Mutations in a minibinder against PqqD

The starting design was a 79-residue, mostly helical minibinder that laid a short strand along a strand of its target, the pyrroloquinoline quinone biosynthesis peptide chaperone PqqD from Rhodospirillales. All structures were computed, so every binding effect is a prediction rather than a measurement.

Target: MRRAVGPAGRAAPRLCRARQHPARRLRARGAAVSAAPEAAPSRPRLAPGSRMRWDEARQSWVVLAPERVILLDETAHEIVRRCDGTATVAEIVADLARSFEADPGEVEGDVLALIDDLTAKRILAP

Starting design: SEELRELIRLLTDLPELMPDFERFVRRIAAGGEPPPPGPAAPGMIEVRPTPEDMPESRRYMPEDMARLRREILEVIRRQ

Co-folded model of the target and the binder:
């Protein structure tokens, strides 16, 4: 999954500037913010026993869990650092979209994929 | 069963993150190797823990793991 997946020219496609949304916006779906975030996790946070730290030897942010070590790139680090139990997923998405001037829809996809993965690994608590 | 419950109490900081307790026990019985790394969402890469990582997890001291391994093997041996 590693080959020139992103479009040319854009370095970090996951939080790149949201330029391609014009066609998607034509659906005018954004109006229905949702039929309510009924099953939304309240405020994700690192589960007990999991921690995030800078690892000098690997020159990377890492998440340490009892039997797992996960390296984070810059985008993943920015998502995980906001998972501190104080913000909902929607708030995390909004903050990231604003901070990186990125399309909220693309940011939401990245955030949900990461949170789903780490929750399945019991590294995040919902 | 009582021994297993004592092991679970001894693992209080582990069980909350290990819905796969059976997999953990089998790993300990097989010599204490960590589980193999698996796939991760984009932007993340799971890697094999090293001994230096264990202190950062706060729950796994070498002595604690050795004791835990011995106790789990003892419970298994009684089966």
């Amino acid at each position: 999954m590693r080959r020139a997946v992103g479009p040319a020219g854009r370095a970090a496609p996951r939080l790149c500037r949201a330029r391609q949304h014009p066609a998607r916006r034509l659906r005018a779906r954004g109006a229905a913010v949702s039929a309510a975030p009924e099953a939304a996790p309240s405020r994700p946070r690192l589960a007990p026993g999991s921690r995030m730290r800078w690892d000098e030897a690997r020159q990377s942010w890492v998440v340490l869990a009892p039997e797992r070590v996960i390296l984070l790139d810059e985008t993943a680090h920015e998502i995980v650092r906001r998972c501190d139990g104080t913000a909902t997923v929607a708030e995390i998405v909004a903050d990231l979209a604003r901070s990186f001037e990125a399309d909220p829809g693309e940011v939401e996809g990245d955030v949900l994929a990461l949170i789903d993965d780490l929750t399945a690994k019991r590294i995040l608590a919902p | 069963s009582e021994e297993l419950r004592e092991l679970i109490r001894l693992l209080t900081d582990l069980p909350e993150l290990m819905p796969d307790f059976e997999r953990f026990v089998r790993r300990i019985a097989a010599g204490g190797e960590p589980p193999p790394p698996g796939p991760a969402a984009p932007g993340m890469i799971e890697v094999r823990p090293t001994p230096e990582d264990m202190p950062e997890s706060r729950r796994y001291m070498p002595e604690d793991m050795a004791r835990l391994r011995r106790e789990i093997l003892e419970v298994i041996r009684r089966q």

Binder G43, I45 and V47 paired backbones with target D73, L71 and V69, while binder M44 nestled among target I70, L72, L114, D117 and L118. The binder's second helix faced target E67 and R68, and its third lay across target R53, L64 and V69. Mutated residues below are the binder's, and the parent sequence is the best design at that point.

1. G38->E and I76->L changed a loop and the fourth helix, neither residue having held the target steadily. Predicted binding rose, and both were kept. E38 formed a salt bridge with target R68, as did binder D20, while L76 stayed clear. Charge pairing plausibly helped, though neither mutation was tested alone.

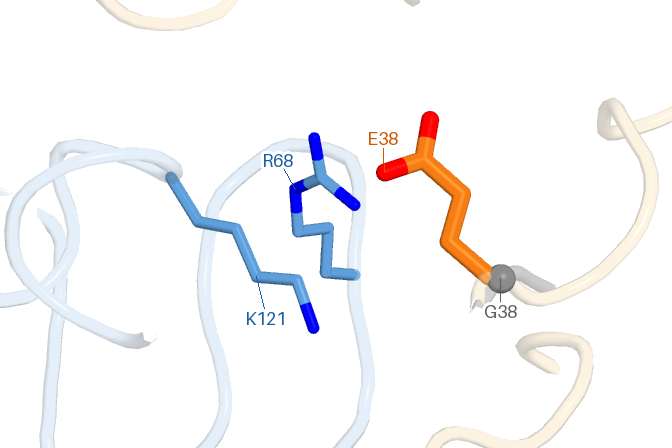
G38->E, with the old residue gray, the new orange, and target R68 and K121 blue. These views use one predicted model apiece and draw its polar contacts as dashes; the text follows the consensus of the predictions, so the two can differ.

2. E16->R and S57->Q altered the first and third helices at positions without steady contacts in the parent sequence. Modeled affinity was much higher, and both were carried forward. R16 found no partner, but Q57 hydrogen-bonded to the backbone of target A65 and R68 and rested on P66. Glutamine's longer reach may explain the pair's gain.

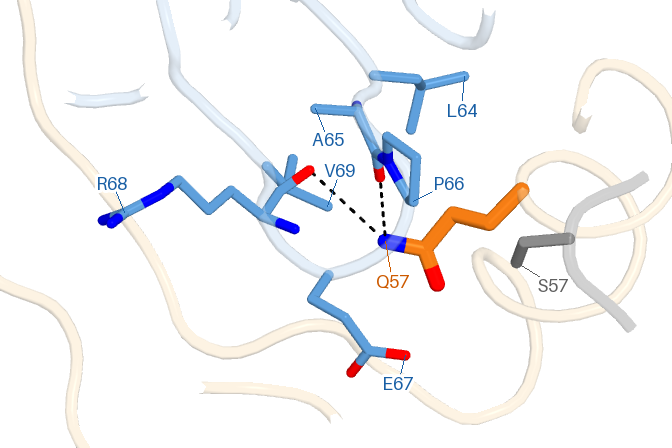
S57->Q beside target L64 through V69.

3. P15->R replaced a first-helix proline with no lasting target contact. Per the model, it probably boosted affinity, and it joined the parent sequence. R15 only grazed target R122, but binder M18 gained contacts with target E67 and R122, suggesting that the neighboring loop had settled differently.

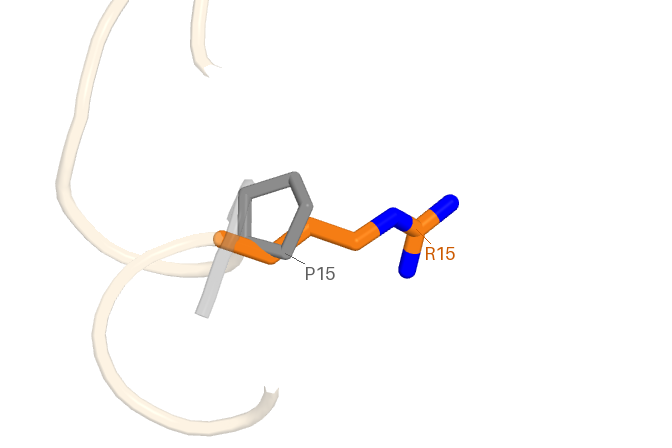
P15->R, with the old binder laid onto the new pose and no target residue within range.

4. A30->S changed a second-helix residue outside the interface, and M44->A shortened the strand side chain lodged among target I70, L72, L114 and L118. Predicted binding dropped sharply. S30 made no steady contact and A44 merely brushed the patch. Lost hydrophobic packing seemed the likelier cause, although the mutations were not separated.

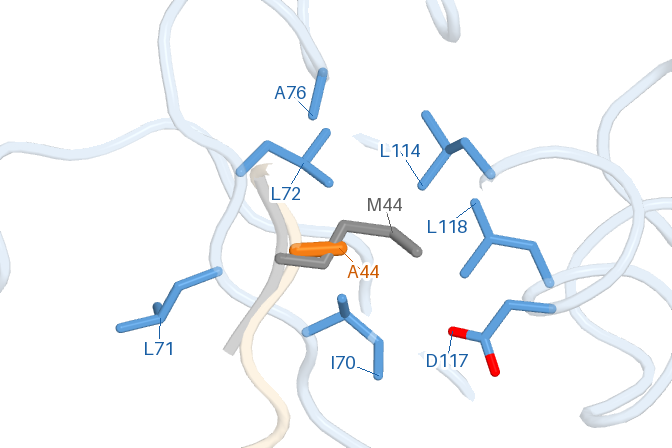
M44->A among target I70, L72, L114 and L118.

5. L17->F enlarged a first-helix residue that skimmed target R122. Computed affinity was far lower than that of the parent sequence. F17 touched R122 just as lightly, and binder E56 lost its salt bridge to target R53. The local contacts did not explain the loss; perhaps the ring disturbed the binder's own packing.

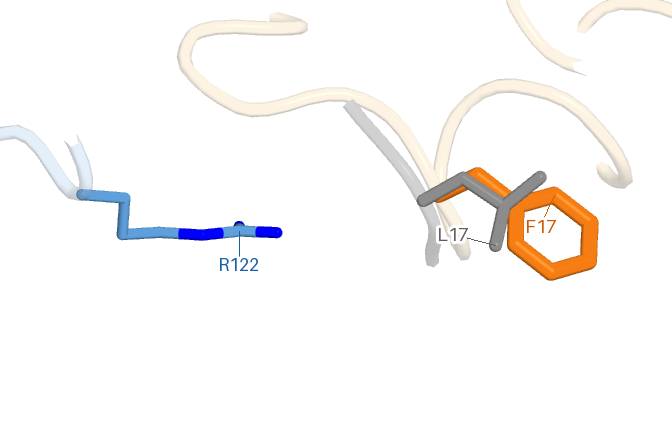
L17->F near target R122.

6. M44->A again trimmed the methionine from its hydrophobic patch, now with I45->R at the strand position paired with target L71. Per the model, affinity probably did not change. R45 kept the backbone bond, and A44 again made only glancing contact. Arginine may have compensated, or A30->S may have contributed to the earlier drop; the contacts did not settle it.

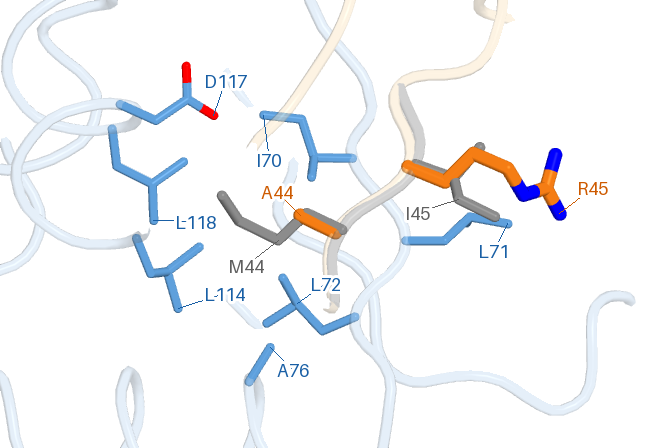
M44->A and I45->R with target I70, L71, L72, L114 and L118.

7. D13->E, at a first-helix position without a steady partner, accompanied I45->R opposite target L71. Predicted binding stayed level. E13 remained free and R45 preserved the strand pairing, presumably because that bond uses only backbone atoms.

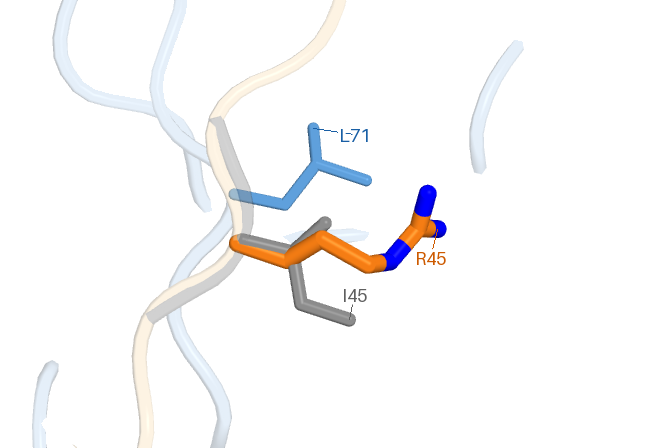
I45->R opposite target L71.

8. D13->E alone lengthened the same unengaged aspartate. Modeled affinity was about that of the parent sequence. E13 kept the charge and gained no contact, which implied that I45->R had also been roughly neutral in variant 7.

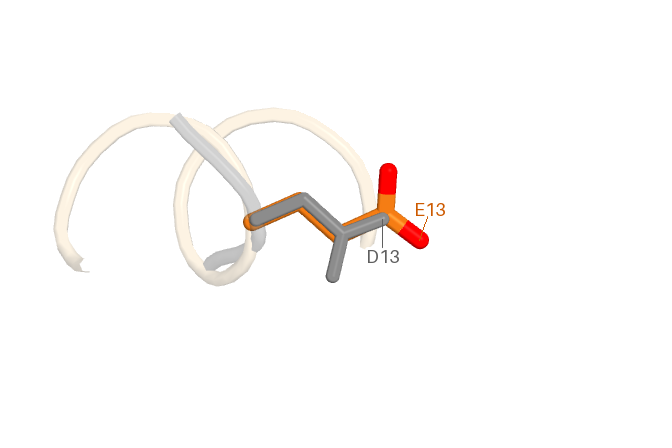
D13->E, with no target residue near enough to draw.

9. D20->E lengthened a loop residue salt-bridged to target R68, and Y60->N removed a third-helix ring lying on target R51 and L64. The model indicated a large loss of affinity. E20 moved to target R122, N60 retained only R51, and binder M18 and P19 lost contacts. Either the shifted loop or the missing ring could have been responsible.

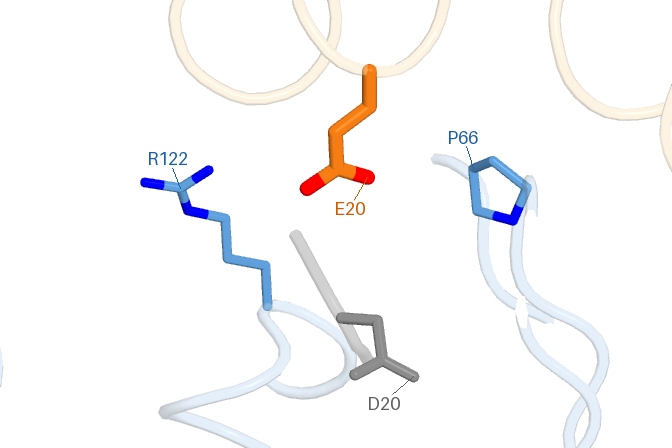
D20->E near target P66 and R122, with the old binder laid onto the new pose.

10. R23->G removed a second-helix side chain that lay against target E67 and R68, and E46->D shortened a strand residue bridging target R68 and K121. Predicted binding fell steeply. The complex could not be placed reliably, so no new contacts could be read. Glycine may have loosened the helix, besides sacrificing arginine's hydrogen bond to the E67 backbone.

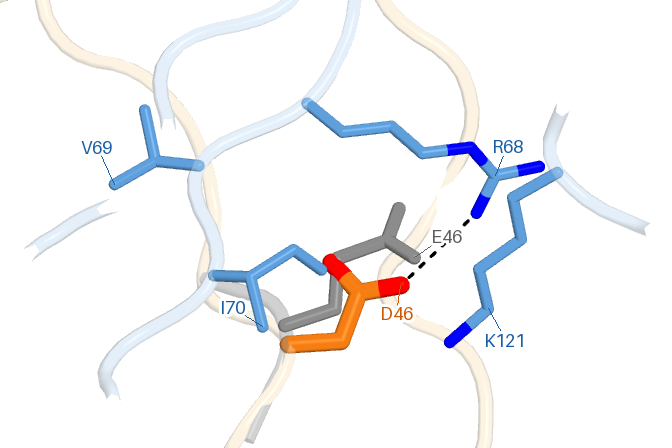
E46->D with target R68, V69, I70 and K121.

11. P19->V replaced a loop proline resting on target P66 and R122, and E38->V removed a salt bridge to target R68. Computed affinity seemed unchanged. V19 disengaged, V38 only brushed target R68 and K121, and binder M18 lost contacts. Binder D13, however, now reached target R45 and P48, possibly offsetting those losses.

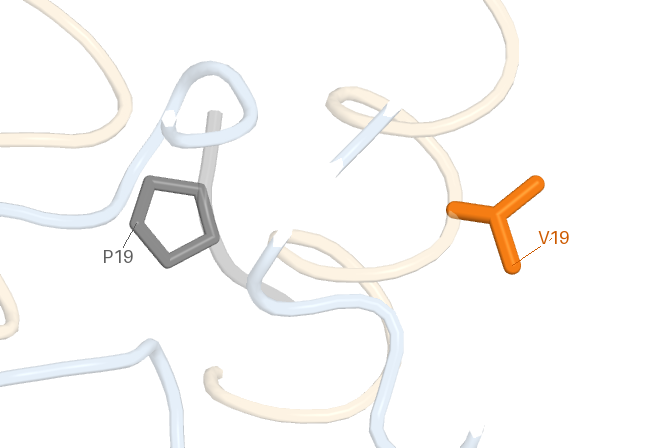
P19->V, with the old binder superposed on the new pose and no target residue within range.

12. E46->D shortened the acid between target R68 and K121, while Y60->H changed the ring on target R51 and L64. Per the model, this probably left affinity unaltered. D46 kept both salt bridges, and H60 lost L64 but hydrogen-bonded to R51. This tolerance for aspartate pointed toward R23->G as the trouble in variant 10.

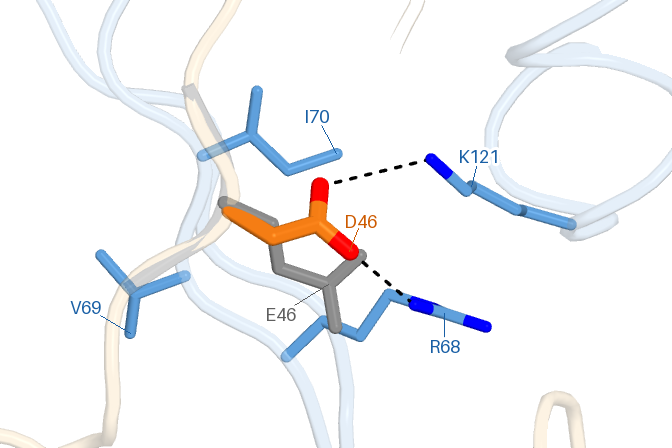
E46->D beside target R68, V69, I70 and K121.

13. P19->S removed the proline against target P66 and R122, and Y60->F took the hydroxyl from the ring on target R51 and L64. Predicted binding held steady. F60 kept both contacts, so the hydroxyl appeared dispensable. S19 let go, and binder D13 again met target R45 and P48.

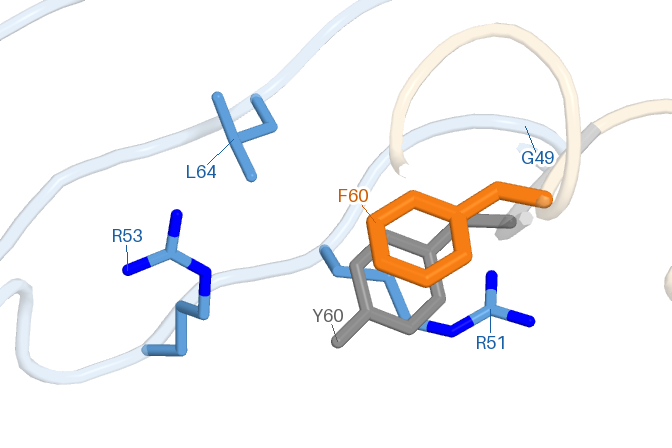
Y60->F among target G49, R51, R53 and L64.

14. P55->A and Q57->S both lay in the third helix, where P55 had no steady partner and Q57 bonded to the backbone of target A65 and R68. Modeled affinity roughly matched that of the parent sequence. A55 stayed free, and S57 kept only the A65 bond. That cautioned against crediting glutamine alone for variant 2.

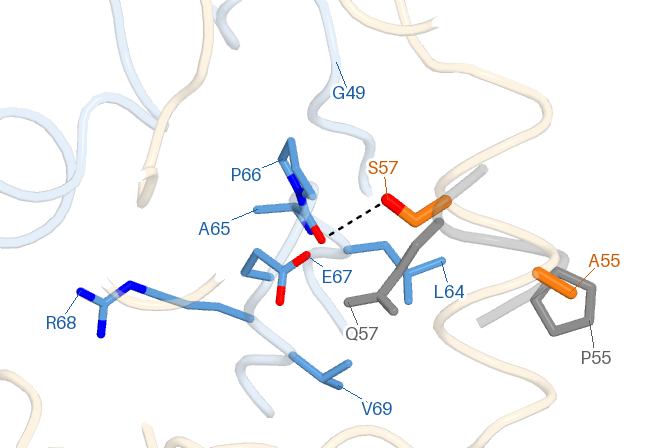
Q57->S and P55->A with target G49 and L64 through V69.

15. L17->M changed the leucine skimming target R122, and R27->A removed the second helix's salt bridge to target E67. By the model's estimate, affinity fell greatly. Neither new residue held the target, and binder F24 also left E67. The lost bridge was a plausible cause, but position 17 had already proved sensitive by itself.

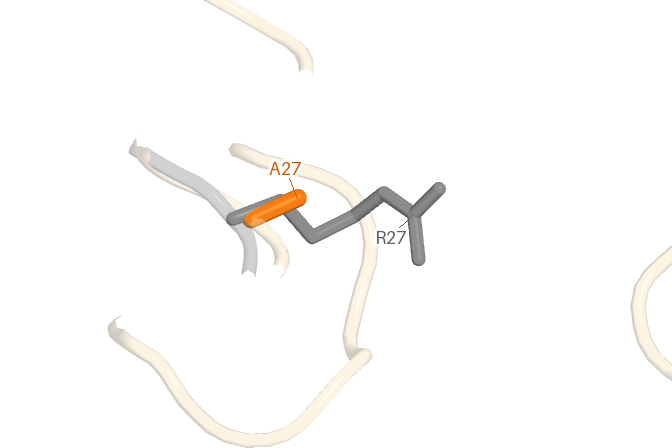
R27->A, with the old binder laid onto the new pose and no target residue near enough to draw.

16. I45->Q changed the strand residue paired with target L71, and Q57->P replaced the glutamine bonded to target A65 and R68. Predicted binding dropped heavily. Q45 maintained the pairing, whereas P57 had no steady contact. Proline was the stronger suspect, since it cannot donate hydrogen bonds and can distort a helix.

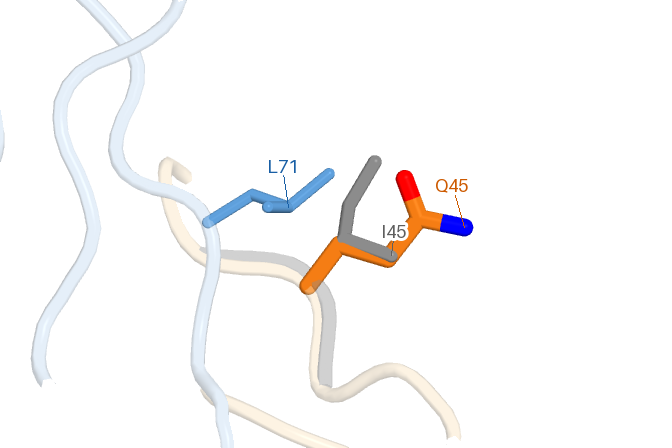
I45->Q opposite target L71.

17. P19->G and R48->P changed loop residues, the first lying on target P66 and R122, the second grazing target R58. Computed affinity appeared the same as that of the parent sequence. The new proline still grazed R58, while G19 disengaged. Binder D13 once more reached target R45 and P48, perhaps compensating.

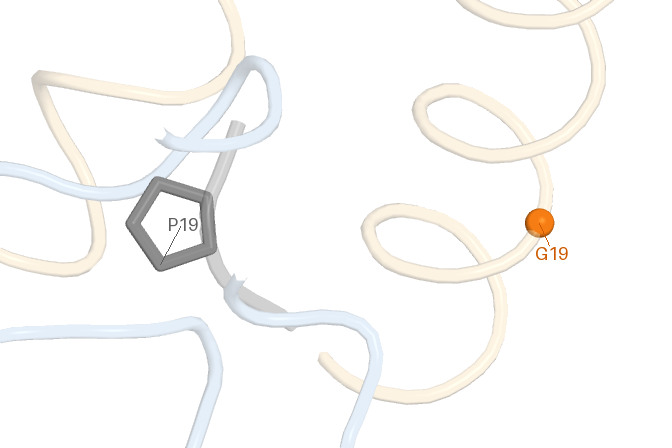
P19->G, with the old binder superposed on the new pose and no target residue within range.

The best design was variant 3, carrying P15->R, E16->R, G38->E, S57->Q and I76->L. It was predicted to bind far better than the start, with a confidently modeled interface.

Final design: SEELRELIRLLTDLRRLMPDFERFVRRIAAGGEPPPPEPAAPGMIEVRPTPEDMPEQRRYMPEDMARLRREILEVLRRQ

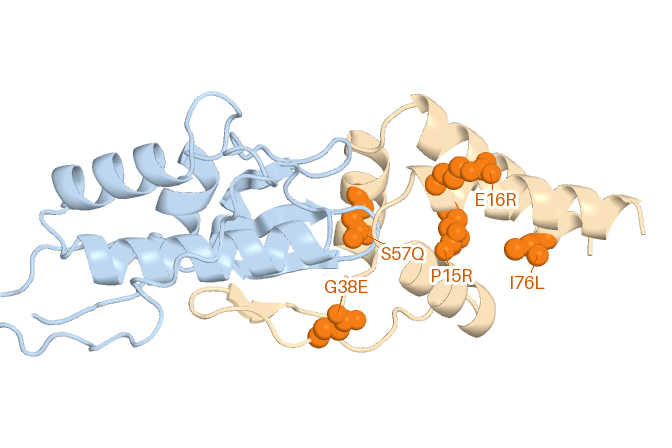
The final complex, with the target pale blue, the binder pale orange and the mutated side chains as orange spheres.

The predictions favored a binder whose residues 43 to 47 paired backbones with target V69, L71 and D73. Methionine at binder position 44 covered the hydrophobic patch, though alanine was tolerated alongside arginine at 45. Acids at binder positions 20, 38 and 46 surrounded target R68; either acid served at 46, and the one at 38 could be spared in one variant. Binder R23, F24 and R27 held target E67, a hydrogen-bond donor such as glutamine or serine at 57 met the target backbone, and a ring at 60 lay on target R51. Arginine was favored over proline at binder position 15, while 19 accepted several replacements.

The clearest thing to avoid was phenylalanine at binder position 17. The predictions also disfavored glycine at 23, alanine at 27, proline at 57, and glutamate at 20 with asparagine at 60, although each was seen only in a double mutant.